# Substitutions in a nanobody against PqqD

The surface this nanobody covers on coenzyme PQQ synthesis protein D (PqqD), from Bacillota, has two main parts. One is a strand whose backbone is available for hydrogen bonding, with a loop at either end. The other is a neighboring helical face, where phenylalanine, methionine and leucine sit among charged and polar residues.

Target sequence: MKIKNGFAKRKIADSNIVVPVGRATNDFNGMITLNDSGSFFWDCLTHETTIDKVVEKVISEYDIDTETAKRDIEKFIKMLEDNNLLEK

Starting nanobody: QVQLQESGGGLVQPGGSLRLSCAASGFTFSEYWMNWVRQAPEKGLEWVSAIDPEGWMMYYKDSVKGRFTVSRDNAKNTLYLQMNSLKPEDAAQYYCAKSESSNFDELDYRGQGTQVTVSS

Structure prediction before any mutation:
């Protein structure tokens, strides 16, 4: 799984901003920003990956247990799915 | 029973700033998307911004991007909207609303709203 092509993430003045580019501009007329945790999750999902690999990255970066990390990643992935941002 | 209380509106000059607050009760605040919507006189309701239950993602309508910042404090059951670089077209009654998802067709808004007026 990975995030769909057509989105660029930039850090501007301590903000993590996601904007559509190319064809995605036609499907989204707004802006997404991410907090630091959301930005980290987003970056983990920019290339083909699995939940287990993302959990490994999260627990290496944050001082949280595996079950909490898995639950948070699953919630984040569901949000991406519900917003049509995720490729299978 | 869901209760939403908006505050922080007022009169500002163009280019000014305001911070809106929304105090929530009667539901588990941390489980819902929260939204800001606004209504100017003789206009329909306009969605402005949203934030997911965890605060990972914040969404903004194109006309306010870069000027408005939505945030939430789940410990205080409070939603915020920081509005900078205000324009006359931002003048409206602002309401907060909860929703189950980022699908803004099912907004539950019940407060009286708070008025933002931008002087000429």

Every structure and binding effect described here is a computational prediction, not a measurement. Residues are numbered sequentially along each chain, without an antibody numbering scheme.

Of the nanobody's three binding loops, CDR2 runs along the target strand and reaches onto the helices, while CDR1 and CDR3 meet the helical face. Each mutant is made from the template, meaning the best design so far, and is compared with it.

## D52F

The D52F mutant is predicted to bind far less strongly than the template. In CDR2, D52 rests against target M79, but with phenylalanine there the complex cannot be modelled reliably. A small, charged side chain may be needed here, perhaps to organize the loop, since aspartate often stabilizes turns.

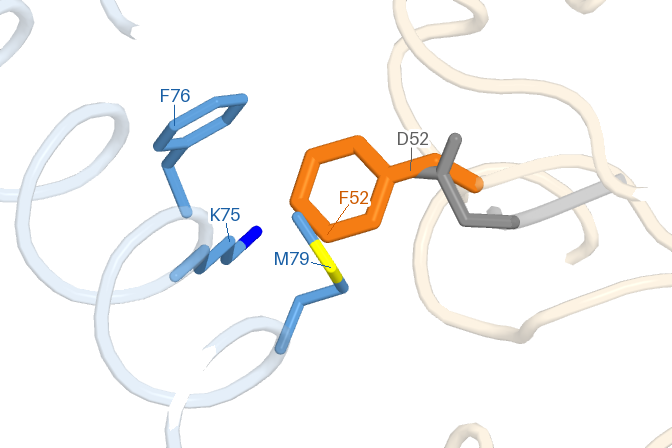
D52F near target K75, F76 and M79, with the old side chain in gray, the new one in orange and target residues in blue. Here and below, any dashes link polar atoms that lie close in one sampled model; the description keeps to bonds found in a majority of the models.

## W56S

The computed verdict on W56S is that it hurts binding badly. This CDR2 tryptophan lies against target G38, F41, D72, K75 and F76, while its backbone hydrogen-bonds to that of target N35. The serine mutant yields no dependable structure, probably because so small a side chain leaves that broad patch uncovered.

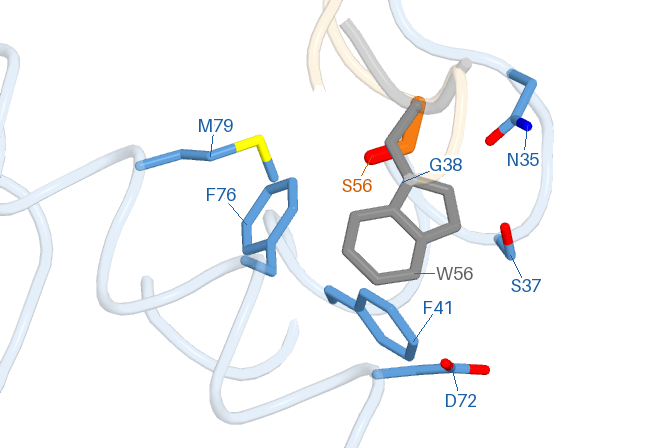
W56S with target residues including N35, G38, F41 and F76.

## G55L

In the calculations, G55L appears to boost binding, and the mutant becomes the template. Both residues at this CDR2 position hydrogen-bond to target N35 through their backbone, and binder M57 loses its contact with target W42, so the contacts do not explain the gain. One possibility is that replacing flexible glycine steadies the loop.

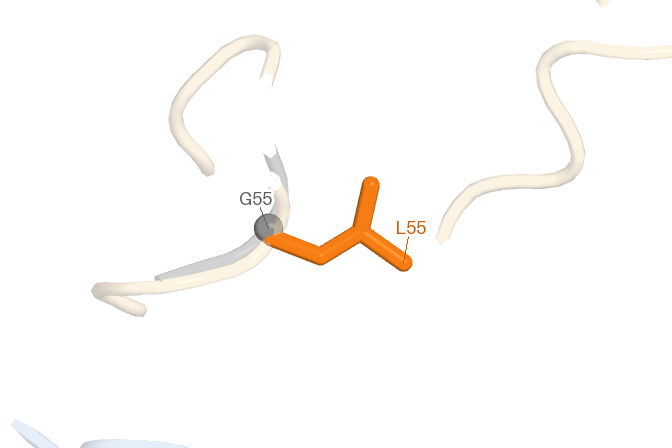
G55L, with no target residue close enough to be drawn.

## M57I

As modelled, the M57I mutant looks like a large step backward. In CDR2, isoleucine meets target L34, F76 and M79 just as methionine does, so no missing partner accounts for the result. Shape may matter: methionine is slender and flexible, whereas isoleucine branches beside the backbone and may fit this hydrophobic patch less comfortably.

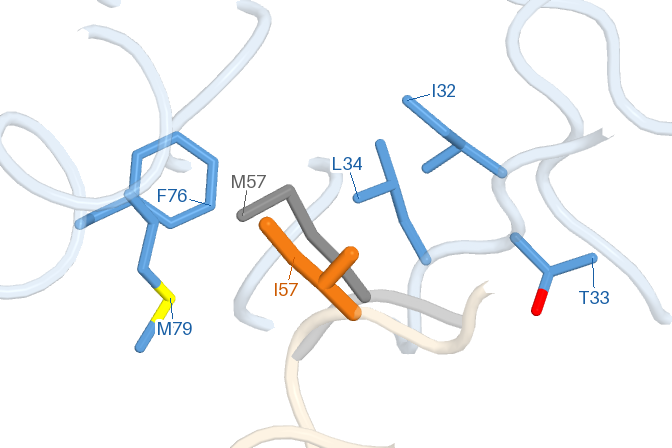
M57I among target I32, T33, L34, F76 and M79.

## S102G

Applied to this binder, S102G is predicted to benefit binding, and it is carried forward. In CDR3, serine hydrogen-bonds to target N83, whereas glycine only grazes target D82 and N83. The lost bond does not explain an improvement, though glycine may let the loop adopt a more favorable shape.

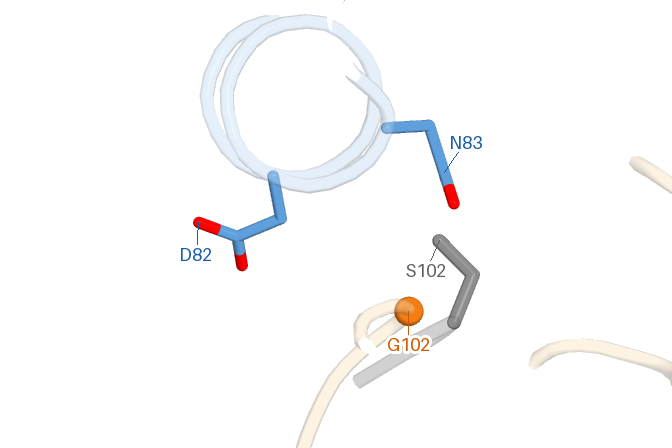
S102G beside target D82 and N83.

## L55G

The modelled L55G mutant seems to bind less strongly than the template, so leucine stays. The backbone hydrogen bond to target N35 is again present either way. This reversal shows that the predicted preference for leucine over glycine survives the change in CDR3.

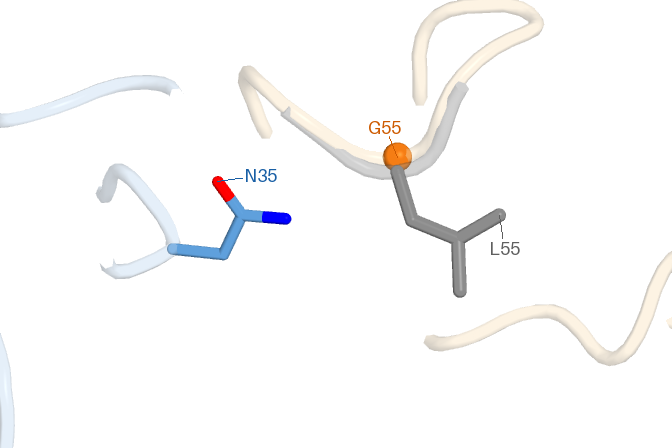
L55G beside target N35.

## W56R

The prediction for W56R is that it severely harms binding. The template's tryptophan covers target G38, F41, D72, K75, F76 and M79, while the mutant has no trustworthy placement on the target. Arginine could in principle pair with target D72, but a flexible, charged chain is probably a poor substitute for a broad ring against the nonpolar residues.

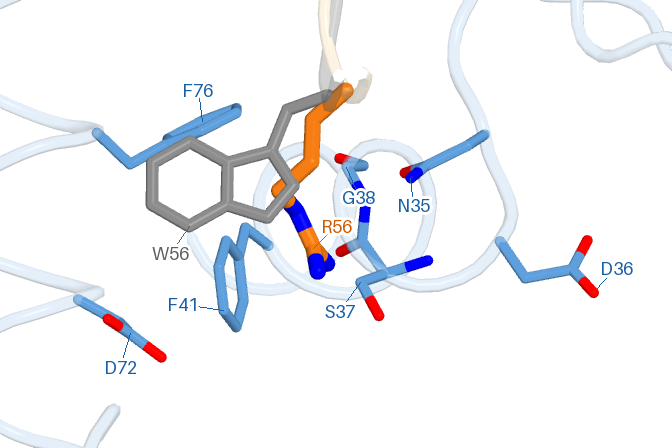
W56R laid onto the earlier design's pose, near target N35, G38, F41, D72 and F76.

## D52V

By computation, D52V appears to compromise binding heavily. Aspartate touches target M79, but the valine complex is too uncertain for its contacts to be read. Valine is close to aspartate in size, which suggests that bulk alone is not the issue and that polarity or shape counts too.

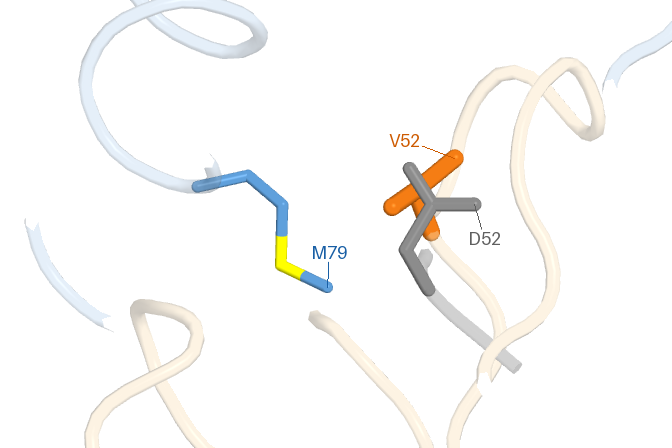
D52V next to target M79.

## W33Y

In the predictions, the W33Y mutant looks like an improvement, and it becomes the template. This CDR1 tyrosine keeps the contact that tryptophan makes with target M79 and adds a hydrogen bond to target N83. Binder M57 also gains a contact with target L80. The benefit could come from the new bond or from the smaller ring letting nearby residues settle closer.

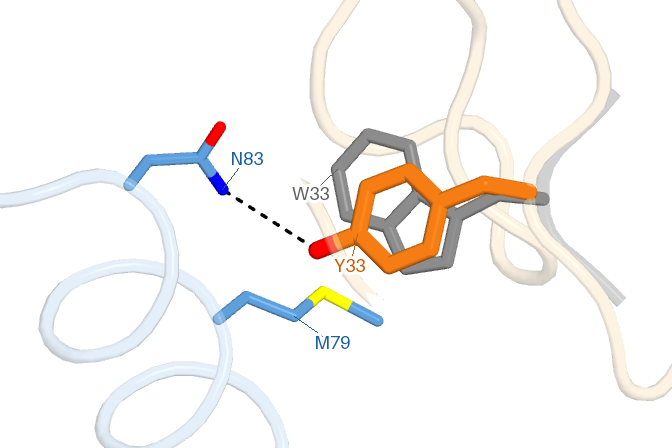
W33Y with target M79 and N83.

## W56Y

W56Y is predicted to be highly detrimental to binding. Tyrosine keeps the backbone bond to target N35 and still meets target G38, F41, F76 and M79. It picks up target S37 but no longer reaches D72 or K75, and binder P53 comes away from target M79. Being aromatic is apparently not enough, and the patch may need the full span of tryptophan's fused rings.

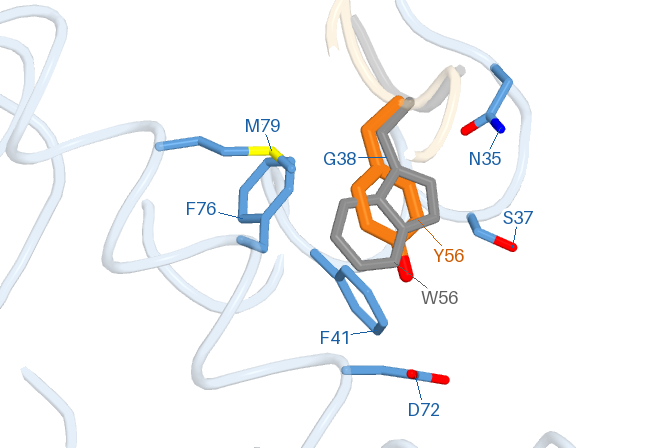
W56Y among target residues including S37, F41, D72, F76 and M79.

## S101G

The S101G mutant is expected to bind about as strongly as the template, which keeps its serine. In CDR3, S101 leans on target D82, while glycine makes no consistent contact with the target. That small contact therefore seems dispensable.

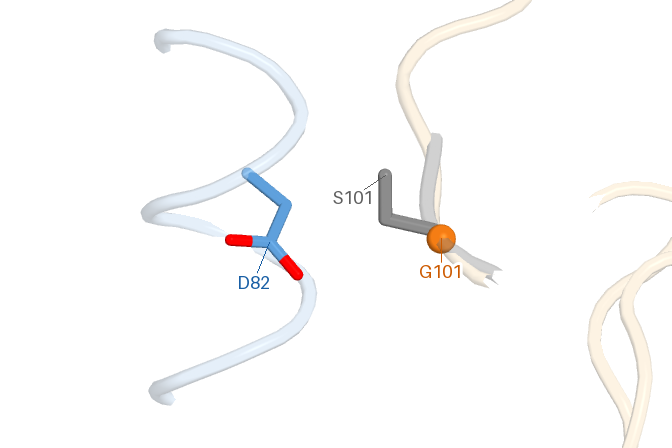
S101G beside target D82.

## M58D

The modelled effect of M58D is a large loss of binding. Both CDR2 residues pair backbone to backbone with target T33, but aspartate replaces methionine's packing against that threonine with a hydrogen bond. Elsewhere, binder M57 loses target L80 and binder D62 gains target N29. The new bond may not repay the lost packing and the cost of drawing a charged group partly out of water.

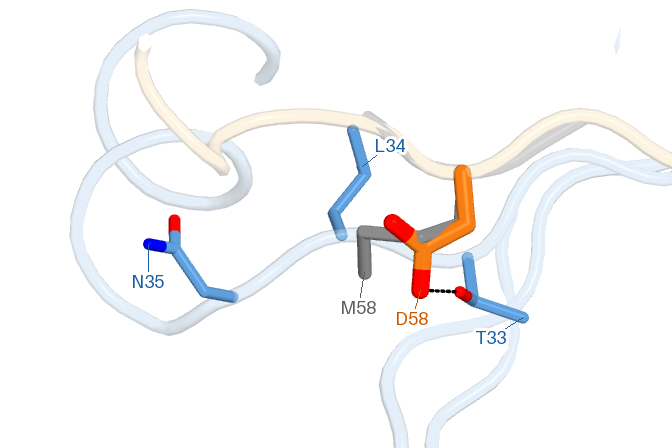
M58D alongside target T33, L34 and N35.

## Y59L

In the calculations, Y59L appears to be neutral, and it is not adopted. At this CDR2 position, leucine preserves tyrosine's packing against target F28, I32 and N83, without the hydrogen bond to N83. Binder D62 gains packing and a backbone bond with target N29, while binder W47, P53 and E54 lose their packing against target F28, M79 and K75, respectively. These shifts may offset one another, or each may matter little.

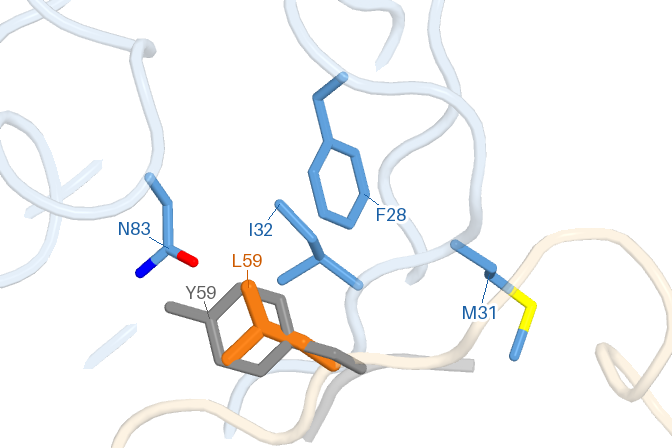
Y59L with target F28, M31, I32 and N83.

## D52G

As computed, the D52G mutant looks like a major step backward. Removing the side chain that touches target M79 leaves no credible bound arrangement. Glycine cannot crowd its neighbors, so this result, with those for phenylalanine and valine, suggests that aspartate contributes something of its own, possibly support for the CDR2 turn.

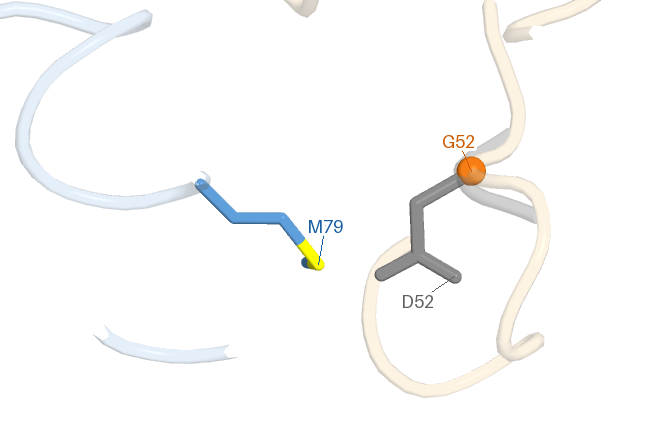
D52G next to target M79.

## F104R

On this template, F104R is predicted to be beneficial for binding, and it is kept. In CDR3, phenylalanine only brushes target N83, whereas arginine hydrogen-bonds to it. Binder D62 also gains a contact with target N29, and framework W47 on the binder loses its contact with target F28. A long hydrogen-bond donor plausibly suits the asparagine better than a nonpolar ring does.

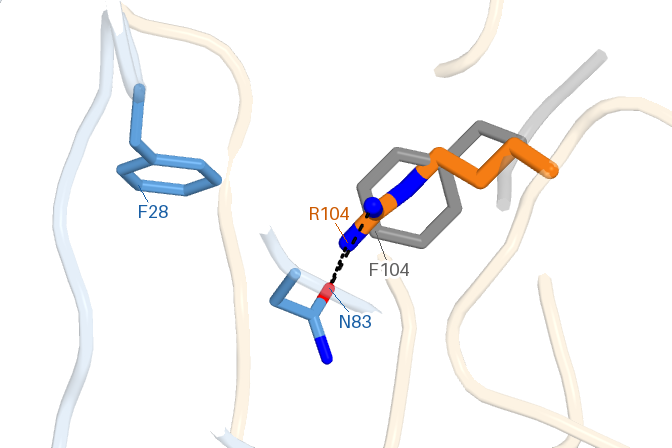
F104R near target F28 and N83.

## W56L

The W56L mutant is predicted to bind much less strongly than the template. Tryptophan spreads across the helical patch around target F41 and F76, but with leucine no convincing complex emerges. Hydrophobicity alone seems insufficient, presumably because leucine lacks the wide, flat surface.

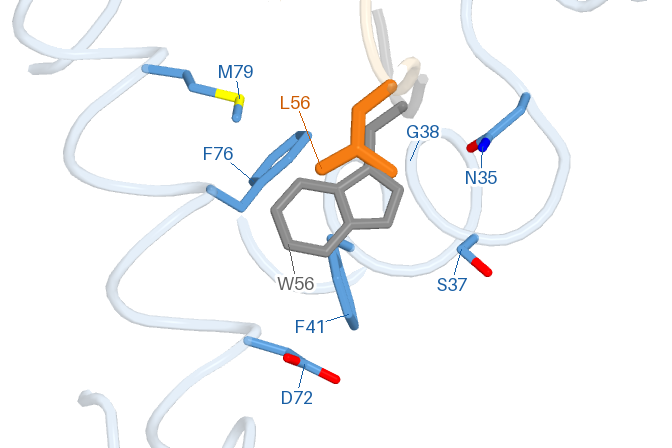
W56L with target residues including G38, F41, D72, F76 and M79.

## L55K

The computed verdict on L55K is that it seems not to matter for binding, so leucine remains. Lysine makes the same backbone hydrogen bond to target N35. Charged and hydrophobic side chains fare alike while glycine trails leucine, which fits the idea that this position acts through the loop's backbone.

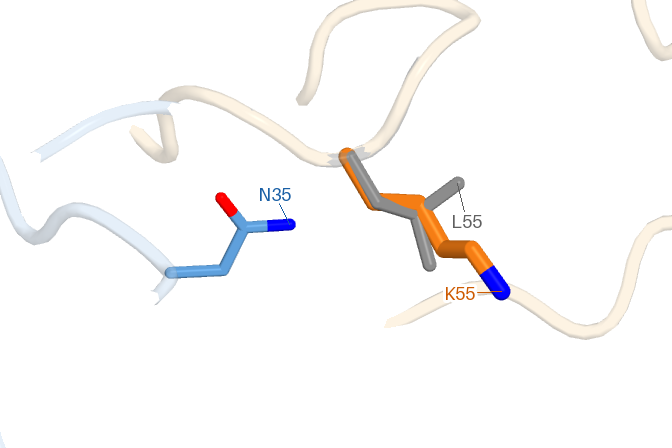
L55K beside target N35.

## Y33W

By computation, Y33W appears to compromise binding, and tyrosine is retained. Either ring rests on target M79, but with tryptophan, binder P53 loses target M79 and binder M57 loses target L80. In this template, binder Y33 no longer shows its hydrogen bond to target N83, so its advantage more likely comes from the packing it allows nearby.

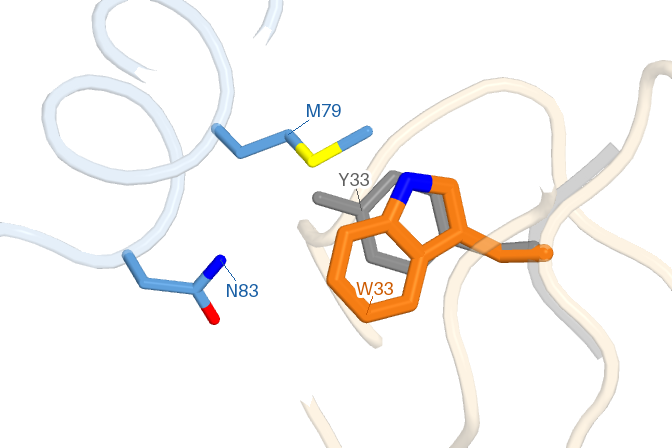
Y33W with target M79 and N83.

## Y59F

In the predictions, the Y59F mutant looks like a wash, and the template is unchanged. Phenylalanine still sits against target F28, I32 and N83 but gives up the hydrogen bond to N83. Binder E54 and M57 also lose packing against target K75 and I32, respectively. Together with Y59L, this suggests that covering the patch matters more than having a hydroxyl group.

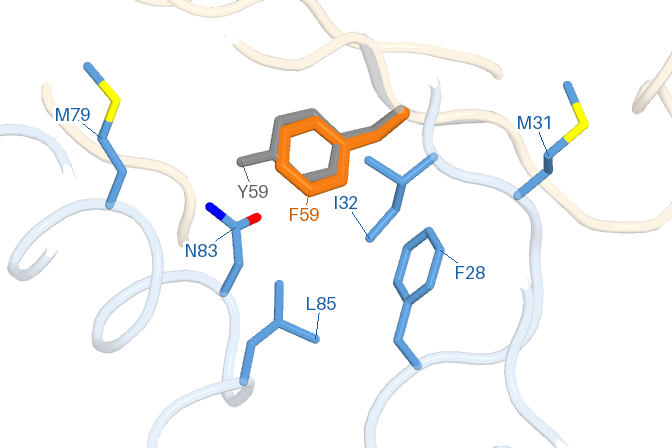
Y59F among target residues including F28, I32, M79 and N83.

## The resulting design

The best design carries W33Y/G55L/S102G/F104R. It is predicted to bind far better than the starting nanobody, and its interface is modelled with confidence.

Final sequence: QVQLQESGGGLVQPGGSLRLSCAASGFTFSEYYMNWVRQAPEKGLEWVSAIDPELWMMYYKDSVKGRFTVSRDNAKNTLYLQMNSLKPEDAAQYYCAKSESGNRDELDYRGQGTQVTVSS

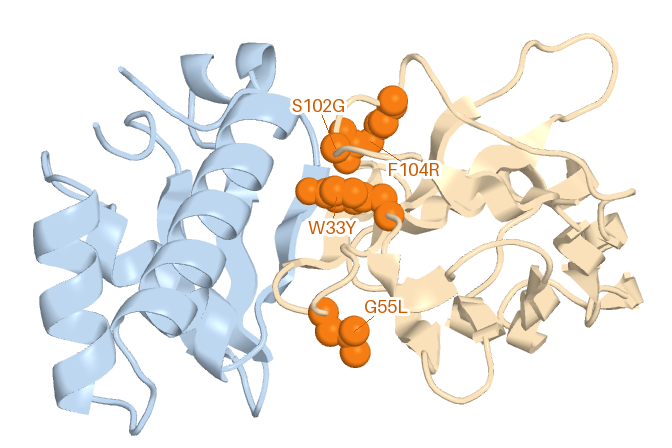
The whole final complex, with the target in pale blue, the binder in pale orange and the side chains that differ from the start as orange spheres.

## What PqqD wants from a binder

The predictions favor an interface centered on CDR2. The backbones of binder W56, M58 and the adjoining framework residue Y60 pair with those of target N35, T33 and M31, respectively. Along this stretch, the favored binder side chains are tryptophan at 56 to span the helical patch, flexible methionine at 57 to fit against target L34, F76 and M79, and methionine over aspartate at 58. Aspartate at binder position 52 is strongly preferred to every replacement tried, although its contact with target M79 does not reveal why.

Around that core, the predictions favor a binder with tyrosine at 33, glycine at 102 and arginine at 104, where it can hydrogen-bond to target N83. Other binder positions are more forgiving: 55 accepts leucine or lysine, 59 accepts tyrosine, phenylalanine or leucine, and 101 accepts serine or glycine.

They weigh most heavily against replacing binder D52 or W56, putting isoleucine at 57 or putting aspartate at 58, and less heavily against glycine at 55 or tryptophan at 33. Overall, they favor preserving the close fit of the CDR2 core, where even conservative substitutions can be costly, and adjusting the positions around it.